Q: The target is a transcriptional regulator, possibly just one domain of it: MSKPTDEEIIQVLRDHGNCMTYVVTHWLRDNYKGIKTNYVLRRLKKLEVEGKVKRVKSSYAVQICWEVVQ

The starting design is a 94-residue minibinder: SKKRIRELRATIKELENLLKVLAPKSKEARENFEDFLKTKKLINKLIKKGKDITDALELLNETMHDVHYTMKQLGLSVKELDKIMAKLEAVMAQ

Modelled complex:
Amino acid sequence: MSKPTDEEIIQVLRDHGNCMTYVVTHWLRDNYKGIKTNYVLRRLKKLEVEGKVKRVKSSYAVQICWEVVQ
Amino acid sequence: SKKRIRELRATIKELENLLKVLAPKSKEARENFEDFLKTKKLINKLIKKGKDITDALELLNETMHDVHYTMKQLGLSVKELDKIMAKLEAVMAQ
Repeated sequence: MSKPTDEEIIQVLRDHGNCMTYVVTHWLRDNYKGIKTNYVLRRLKKLEVEGKVKRVKSSYAVQICWEVVQ
Repeated sequence: SKKRIRELRATIKELENLLKVLAPKSKEARENFEDFLKTKKLINKLIKKGKDITDALELLNETMHDVHYTMKQLGLSVKELDKIMAKLEAVMAQ
């Protein structure tokens, strides 16, 4: 499998706590060396629409910090 | 604002110039440049239409993190890119 599943993305947030998008990508690169942060962003936004993750307030204007919806 | 858009365009130009130098160095660097060009086109379209550009800027930011990763894998200094990333954040914080 060349790309992480949505459940693997959610599991990163469960295992490591709230993460910026590029930090989620960092953890996924252990098993998916070629994974792109822009791909992970698209999946996180889809998961947000589905109600599975949400944004945490942050001081950054263009970076998004994510958490799992419990 | 006109000043914010002018600063954004200057920052995008700096990034474009860096990516042009990087693109021939690897397949990944070329892919990052192609992703950047698609995002630049989207930003320009949204500005022309007077539409919100926040989602496109978030995508640009994540493309910059992909560039950062690629530069590290190539053994290149990321100092110039770090400055460009900080400029984007400062423009958007206005």

Where do they meet?

A: The target offers a helical patch that includes Tyr22, Arg29, Thr37, Asn38 and Leu41, a loop carrying Lys36, and a largely nonpolar loop from Ser59 to Ile64. The binder's second helix faces Lys36, its third crosses the helical patch and reaches Val62, and its fourth lies against the nonpolar loop. All the structures and binding effects discussed here are computed predictions, not measurements.

Q: What happens when binder Glu31 is changed to Trp?

A: That is predicted to be very harmful. Glu31, on the second helix, forms a salt bridge with target Lys36, which a bulky, uncharged ring cannot do. The variant has no reliably modelled binding position, so blaming the lost charge pair is only an inference.

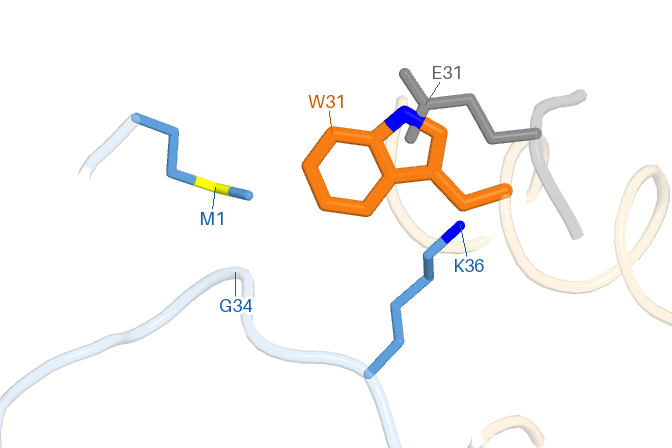
Glu31 to Trp is shown near target Met1, Gly34 and Lys36, with the old side chain gray, the new one orange and target residues blue. The close-ups each come from a single predicted structure, whose polar contacts are dashed; the text counts only contacts that most of the models share.

Q: And Ala93 to Leu, on the binder's fourth helix?

A: It too is predicted to be very harmful, leaving the start as the incumbent, the best design so far. Alanine only grazes target Ala61, whereas leucine rests on Val62. However, binder Glu89 loses its hydrogen bond to the Val62 backbone, and binder Glu31 loses its salt bridge. The added bulk may shift the whole binder.

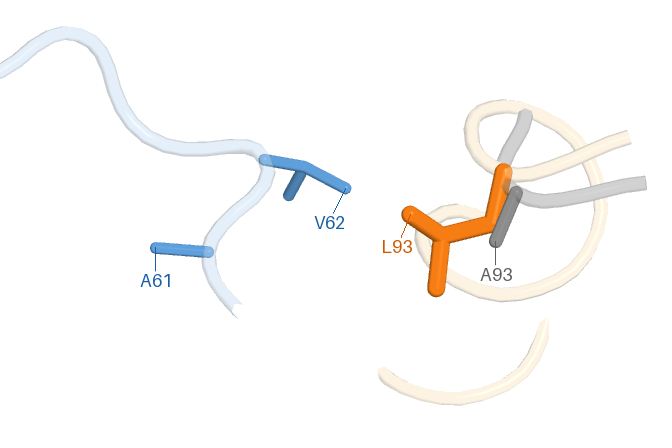
Ala93 to Leu appears beside target Ala61 and Val62.

Q: What about Glu62 to Asn, on the binder's third helix?

A: This substitution is predicted to be helpful, and the variant becomes the incumbent. Glutamate lies against target Thr21, Thr37 and Leu41. The shorter, neutral asparagine sits against Thr37 and Asn38 and hydrogen-bonds to Asn38, which also gains bonds from binder Thr63 and the backbone of binder Leu59. That network seems to outweigh losing the links from binder Asp35 to target Lys36 and Asn38, and from binder Asp55 to target Lys45.

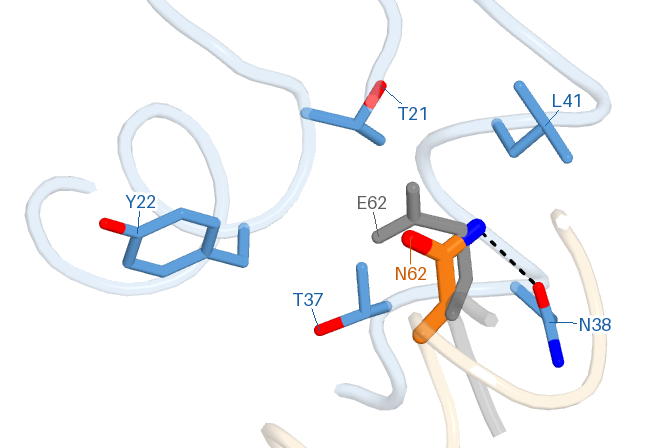
Glu62 to Asn is drawn among target Thr21, Tyr22, Thr37, Asn38 and Leu41.

Q: With Asn62 in place, how does binder Met92 to Ala fare?

A: The prediction is that it helps, so Ala92 is carried forward. Methionine on the fourth helix presses against target Val62, while alanine only brushes Ala61 and Val62. Relative to the incumbent, binder Glu58 gains contact with Val62, and binder Glu89 gains a hydrogen bond to its backbone. A smaller side chain may let the loop settle more snugly.

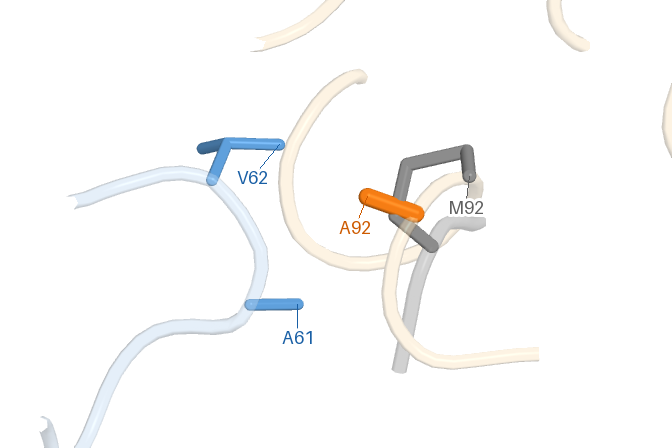
Met92 to Ala is shown with target Ala61 and Val62.

Q: What does Glu89 to Ser do on that same helix?

A: It is predicted to be harmful, and the binder keeps Glu89. Glutamate lies along target Tyr60 and Ala61 and hydrogen-bonds to the backbone of Ala61 and Val62. Serine makes no lasting contact, probably because it is too short to reach.

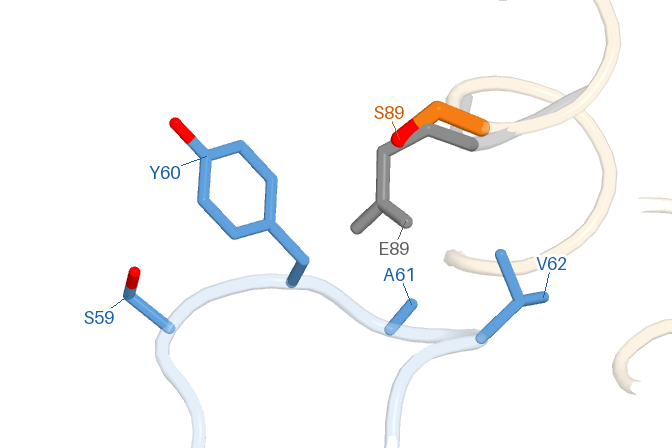
Glu89 to Ser appears with target Ser59, Tyr60, Ala61 and Val62.

Q: And Asn61 to Phe, on the binder's third helix?

A: It comes out as harmless in the predictions, with no advantage, so the incumbent stands. The ring extends asparagine's contact with target Val62 to Gln63. Elsewhere, gains and losses may cancel: among them, binder Glu58 gains a salt bridge to target Lys45, while binder Glu89 loses its bond to the Val62 backbone.

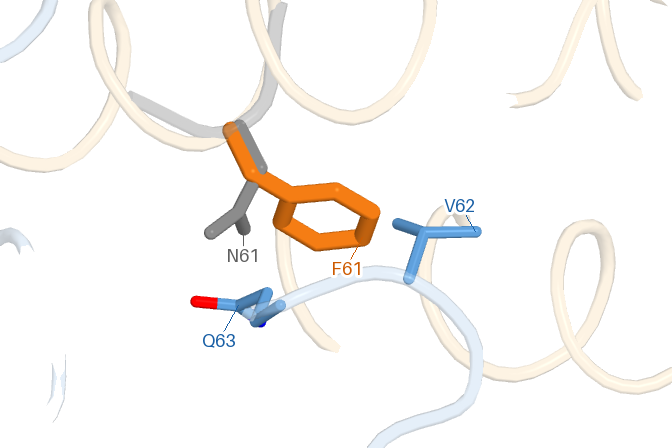
Asn61 to Phe is drawn beside target Val62 and Gln63.

Q: What comes of binder Glu58 to Ile?

A: That is predicted to be helpful, and Ile58 joins Asn62 and Ala92 in the incumbent. Both side chains reach from the third helix to target Val62 and Ile64, so the contacts alone do not explain it. Plausibly, a branched hydrocarbon suits those nonpolar partners and avoids the cost of partly burying a charge.

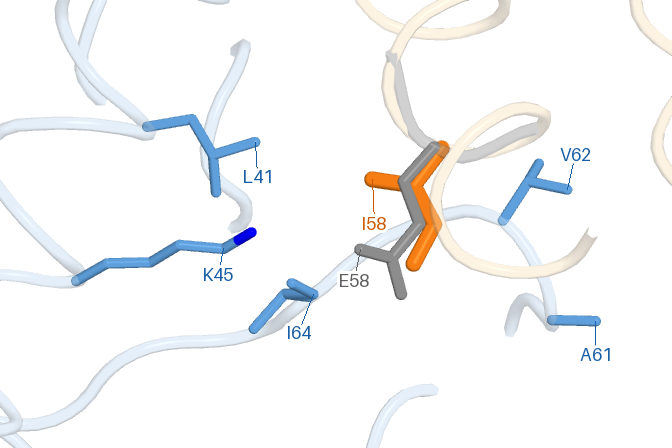
Glu58 to Ile is shown among target Leu41, Lys45, Ala61, Val62 and Ile64.

Q: How about Asn32 to Asp, on the binder's second helix?

A: The predicted effect is neutral, and Asn32 stays. Its hydrogen bond to target Lys36 becomes a salt bridge in the variant. With binder Glu31 already paired to that lysine, another negative charge may add little.

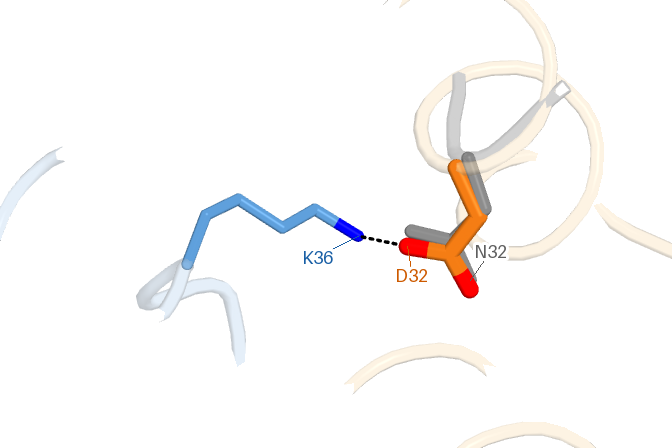
Asn32 to Asp appears next to target Lys36.

Q: What if binder Leu88 goes to Phe?

A: The variant is predicted to be harmless but no better, so it is set aside. On the fourth helix, leucine hardly reaches target Val62, whereas phenylalanine rests against it, as binder Ala92 now does. Binder Glu89 loses its bond to the Val62 backbone, possibly offsetting the extra packing.

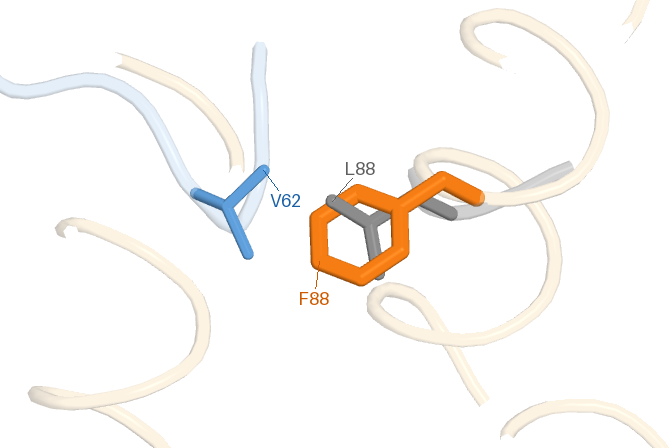
Leu88 to Phe is drawn with target Val62.

Q: And Leu57 to Met, on the binder's third helix?

A: Predicted binding is essentially unchanged, and Leu57 remains. Either side chain only skims target Val62. Binder Glu89 picks up contact with that valine, without evident benefit.

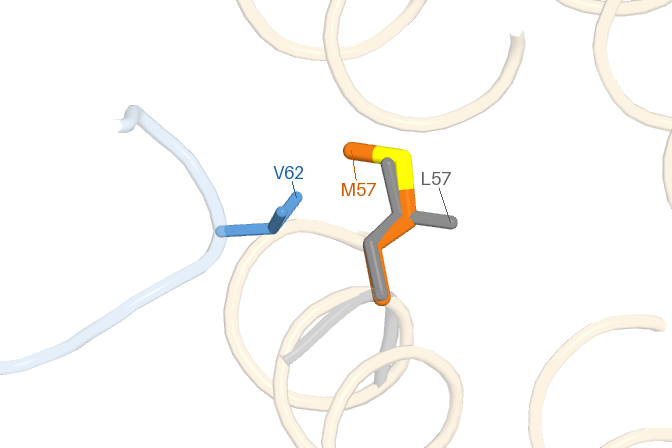
Leu57 to Met is shown near target Val62.

Q: What does Glu28 to Trp do on the binder's second helix?

A: It is predicted to be harmless, without displacing the incumbent. Glutamate sits at the fringe of target Lys33, Gly34 and Lys36, and tryptophan lies against the first two. Lys36 swaps a hydrogen bond from binder Asn32 for a salt bridge from binder Asp35, perhaps an even trade.

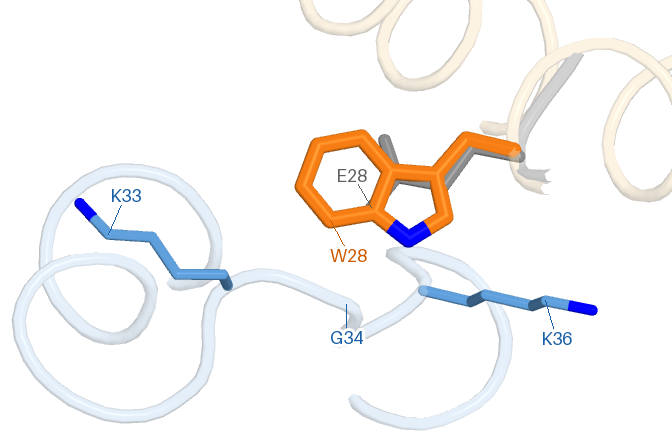
Glu28 to Trp appears alongside target Lys33, Gly34 and Lys36.

Q: How does binder Ile58 to Tyr compare?

A: The two are about level in the predictions, so Ile58 is retained. Tyrosine keeps the contacts with target Val62 and Ile64 and adds Gln63, while binder Leu88 closes on Val62. Its ring probably supplies the same kind of uncharged surface as isoleucine, with no reward for size.

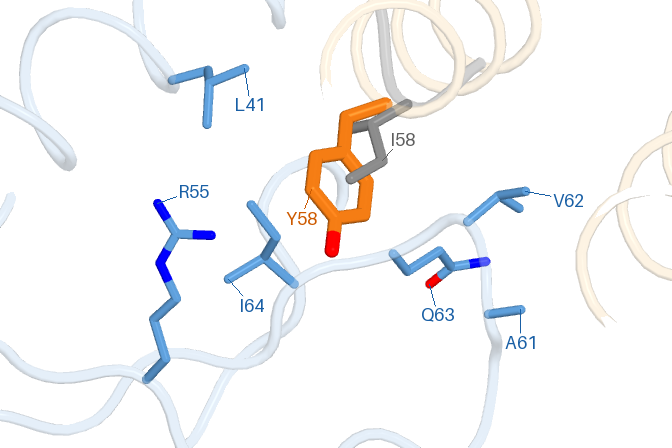
Ile58 to Tyr is drawn among target Leu41, Arg55, Ala61, Val62, Gln63 and Ile64.

Q: What about Tyr69 to Glu, farther along that helix?

A: Neither help nor harm is predicted, and the binder keeps Tyr69. Both side chains lie against target Arg29. Despite its opposite charge, the glutamate forms no modelled salt bridge with the arginine, which already pairs with binder Asp66.

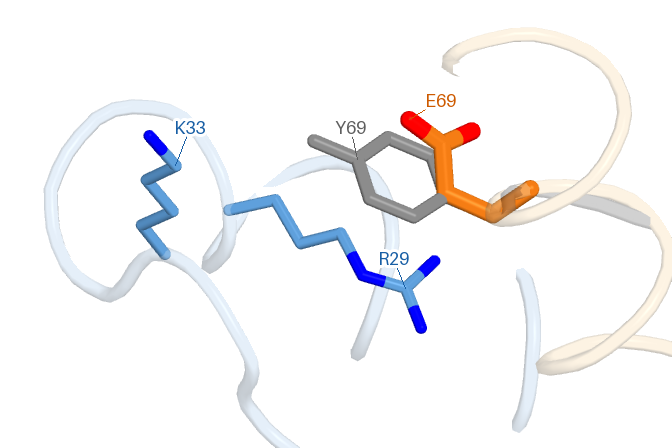
Tyr69 to Glu is shown with target Arg29 and Lys33.

Q: And binder Glu28 to Asp?

A: This is expected to be harmless, though no improvement on the incumbent. Aspartate turns glutamate's glancing approach to the loop into a salt bridge with target Lys36. As at binder position 32, giving that lysine another acidic partner seems redundant.

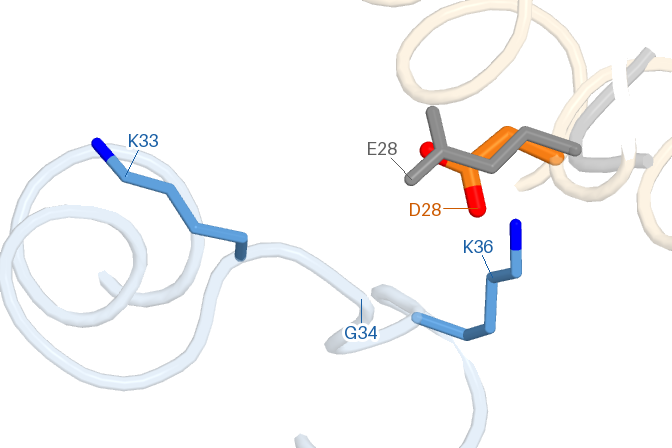
Glu28 to Asp appears near target Lys33, Gly34 and Lys36.

Q: What follows from Thr54 to Phe, on the binder's third helix?

A: It makes no appreciable predicted difference, so Thr54 stays. Threonine scarcely meets target Ala61, while phenylalanine leans on it. Covering such a small side chain may bury too little surface to matter.

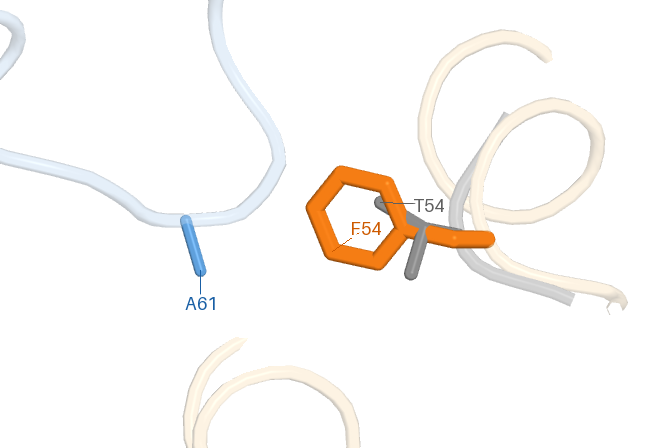
Thr54 to Phe is drawn beside target Ala61.

Q: How does binder Glu28 to Leu turn out?

A: The substitution is predicted to be harmless, and the incumbent is unchanged. Like glutamate, leucine only brushes target Lys33, Gly34 and Lys36. As with tryptophan, Lys36 exchanges its link to binder Asn32 for one to binder Asp35. Position 28 appears tolerant of both size and charge.

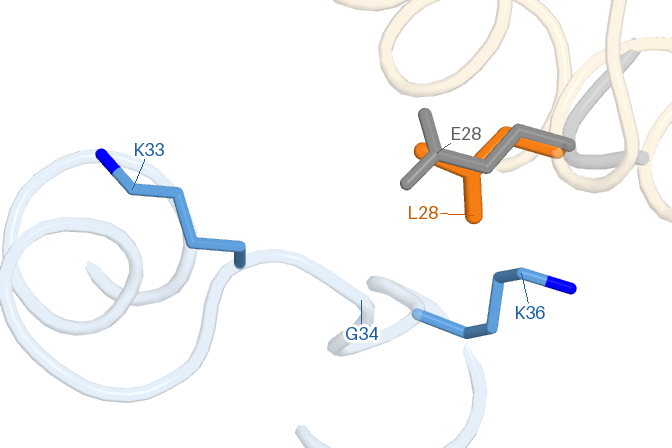
Glu28 to Leu is shown by target Lys33, Gly34 and Lys36.

Q: Which design ranks best overall?

A: The variant combining Glu62 to Asn, Met92 to Ala and Glu58 to Ile is predicted to bind far better than the start, with a confidently modelled interface. Its sequence is: SKKRIRELRATIKELENLLKVLAPKSKEARENFEDFLKTKKLINKLIKKGKDITDALILLNNTMHDVHYTMKQLGLSVKELDKIMAKLEAVAAQ

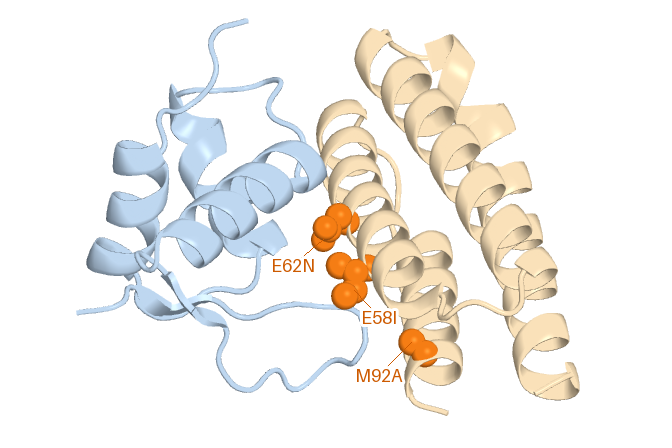
The whole final complex is shown with the target pale blue, the binder pale orange and the side chains that differ from the start as orange spheres.

Q: So what does this target want from a binder?

A: At the helical patch, the predictions favor a compact, neutral hydrogen-bonding side chain at binder position 62, joining Thr63 and the Leu59 backbone around target Asn38. Binder Asp66 also bonds to target Arg29 and Thr37, and binder His65 rests on target Tyr22, though no variant tests either.

At the loops, they favor binder Glu31 paired with target Lys36, binder Glu89 reaching the backbone of target Ala61 and Val62, and an uncharged, largely hydrophobic residue at binder position 58 against target Val62 and Ile64. Alanine is preferred at binder positions 92 and 93.

They argue against bulk at those two positions, tryptophan at 31, a short serine at 89, and glutamate at 58 or 62. Extra rings around the edge and additional acidic partners for target Lys36 are tolerated but bring no predicted gain.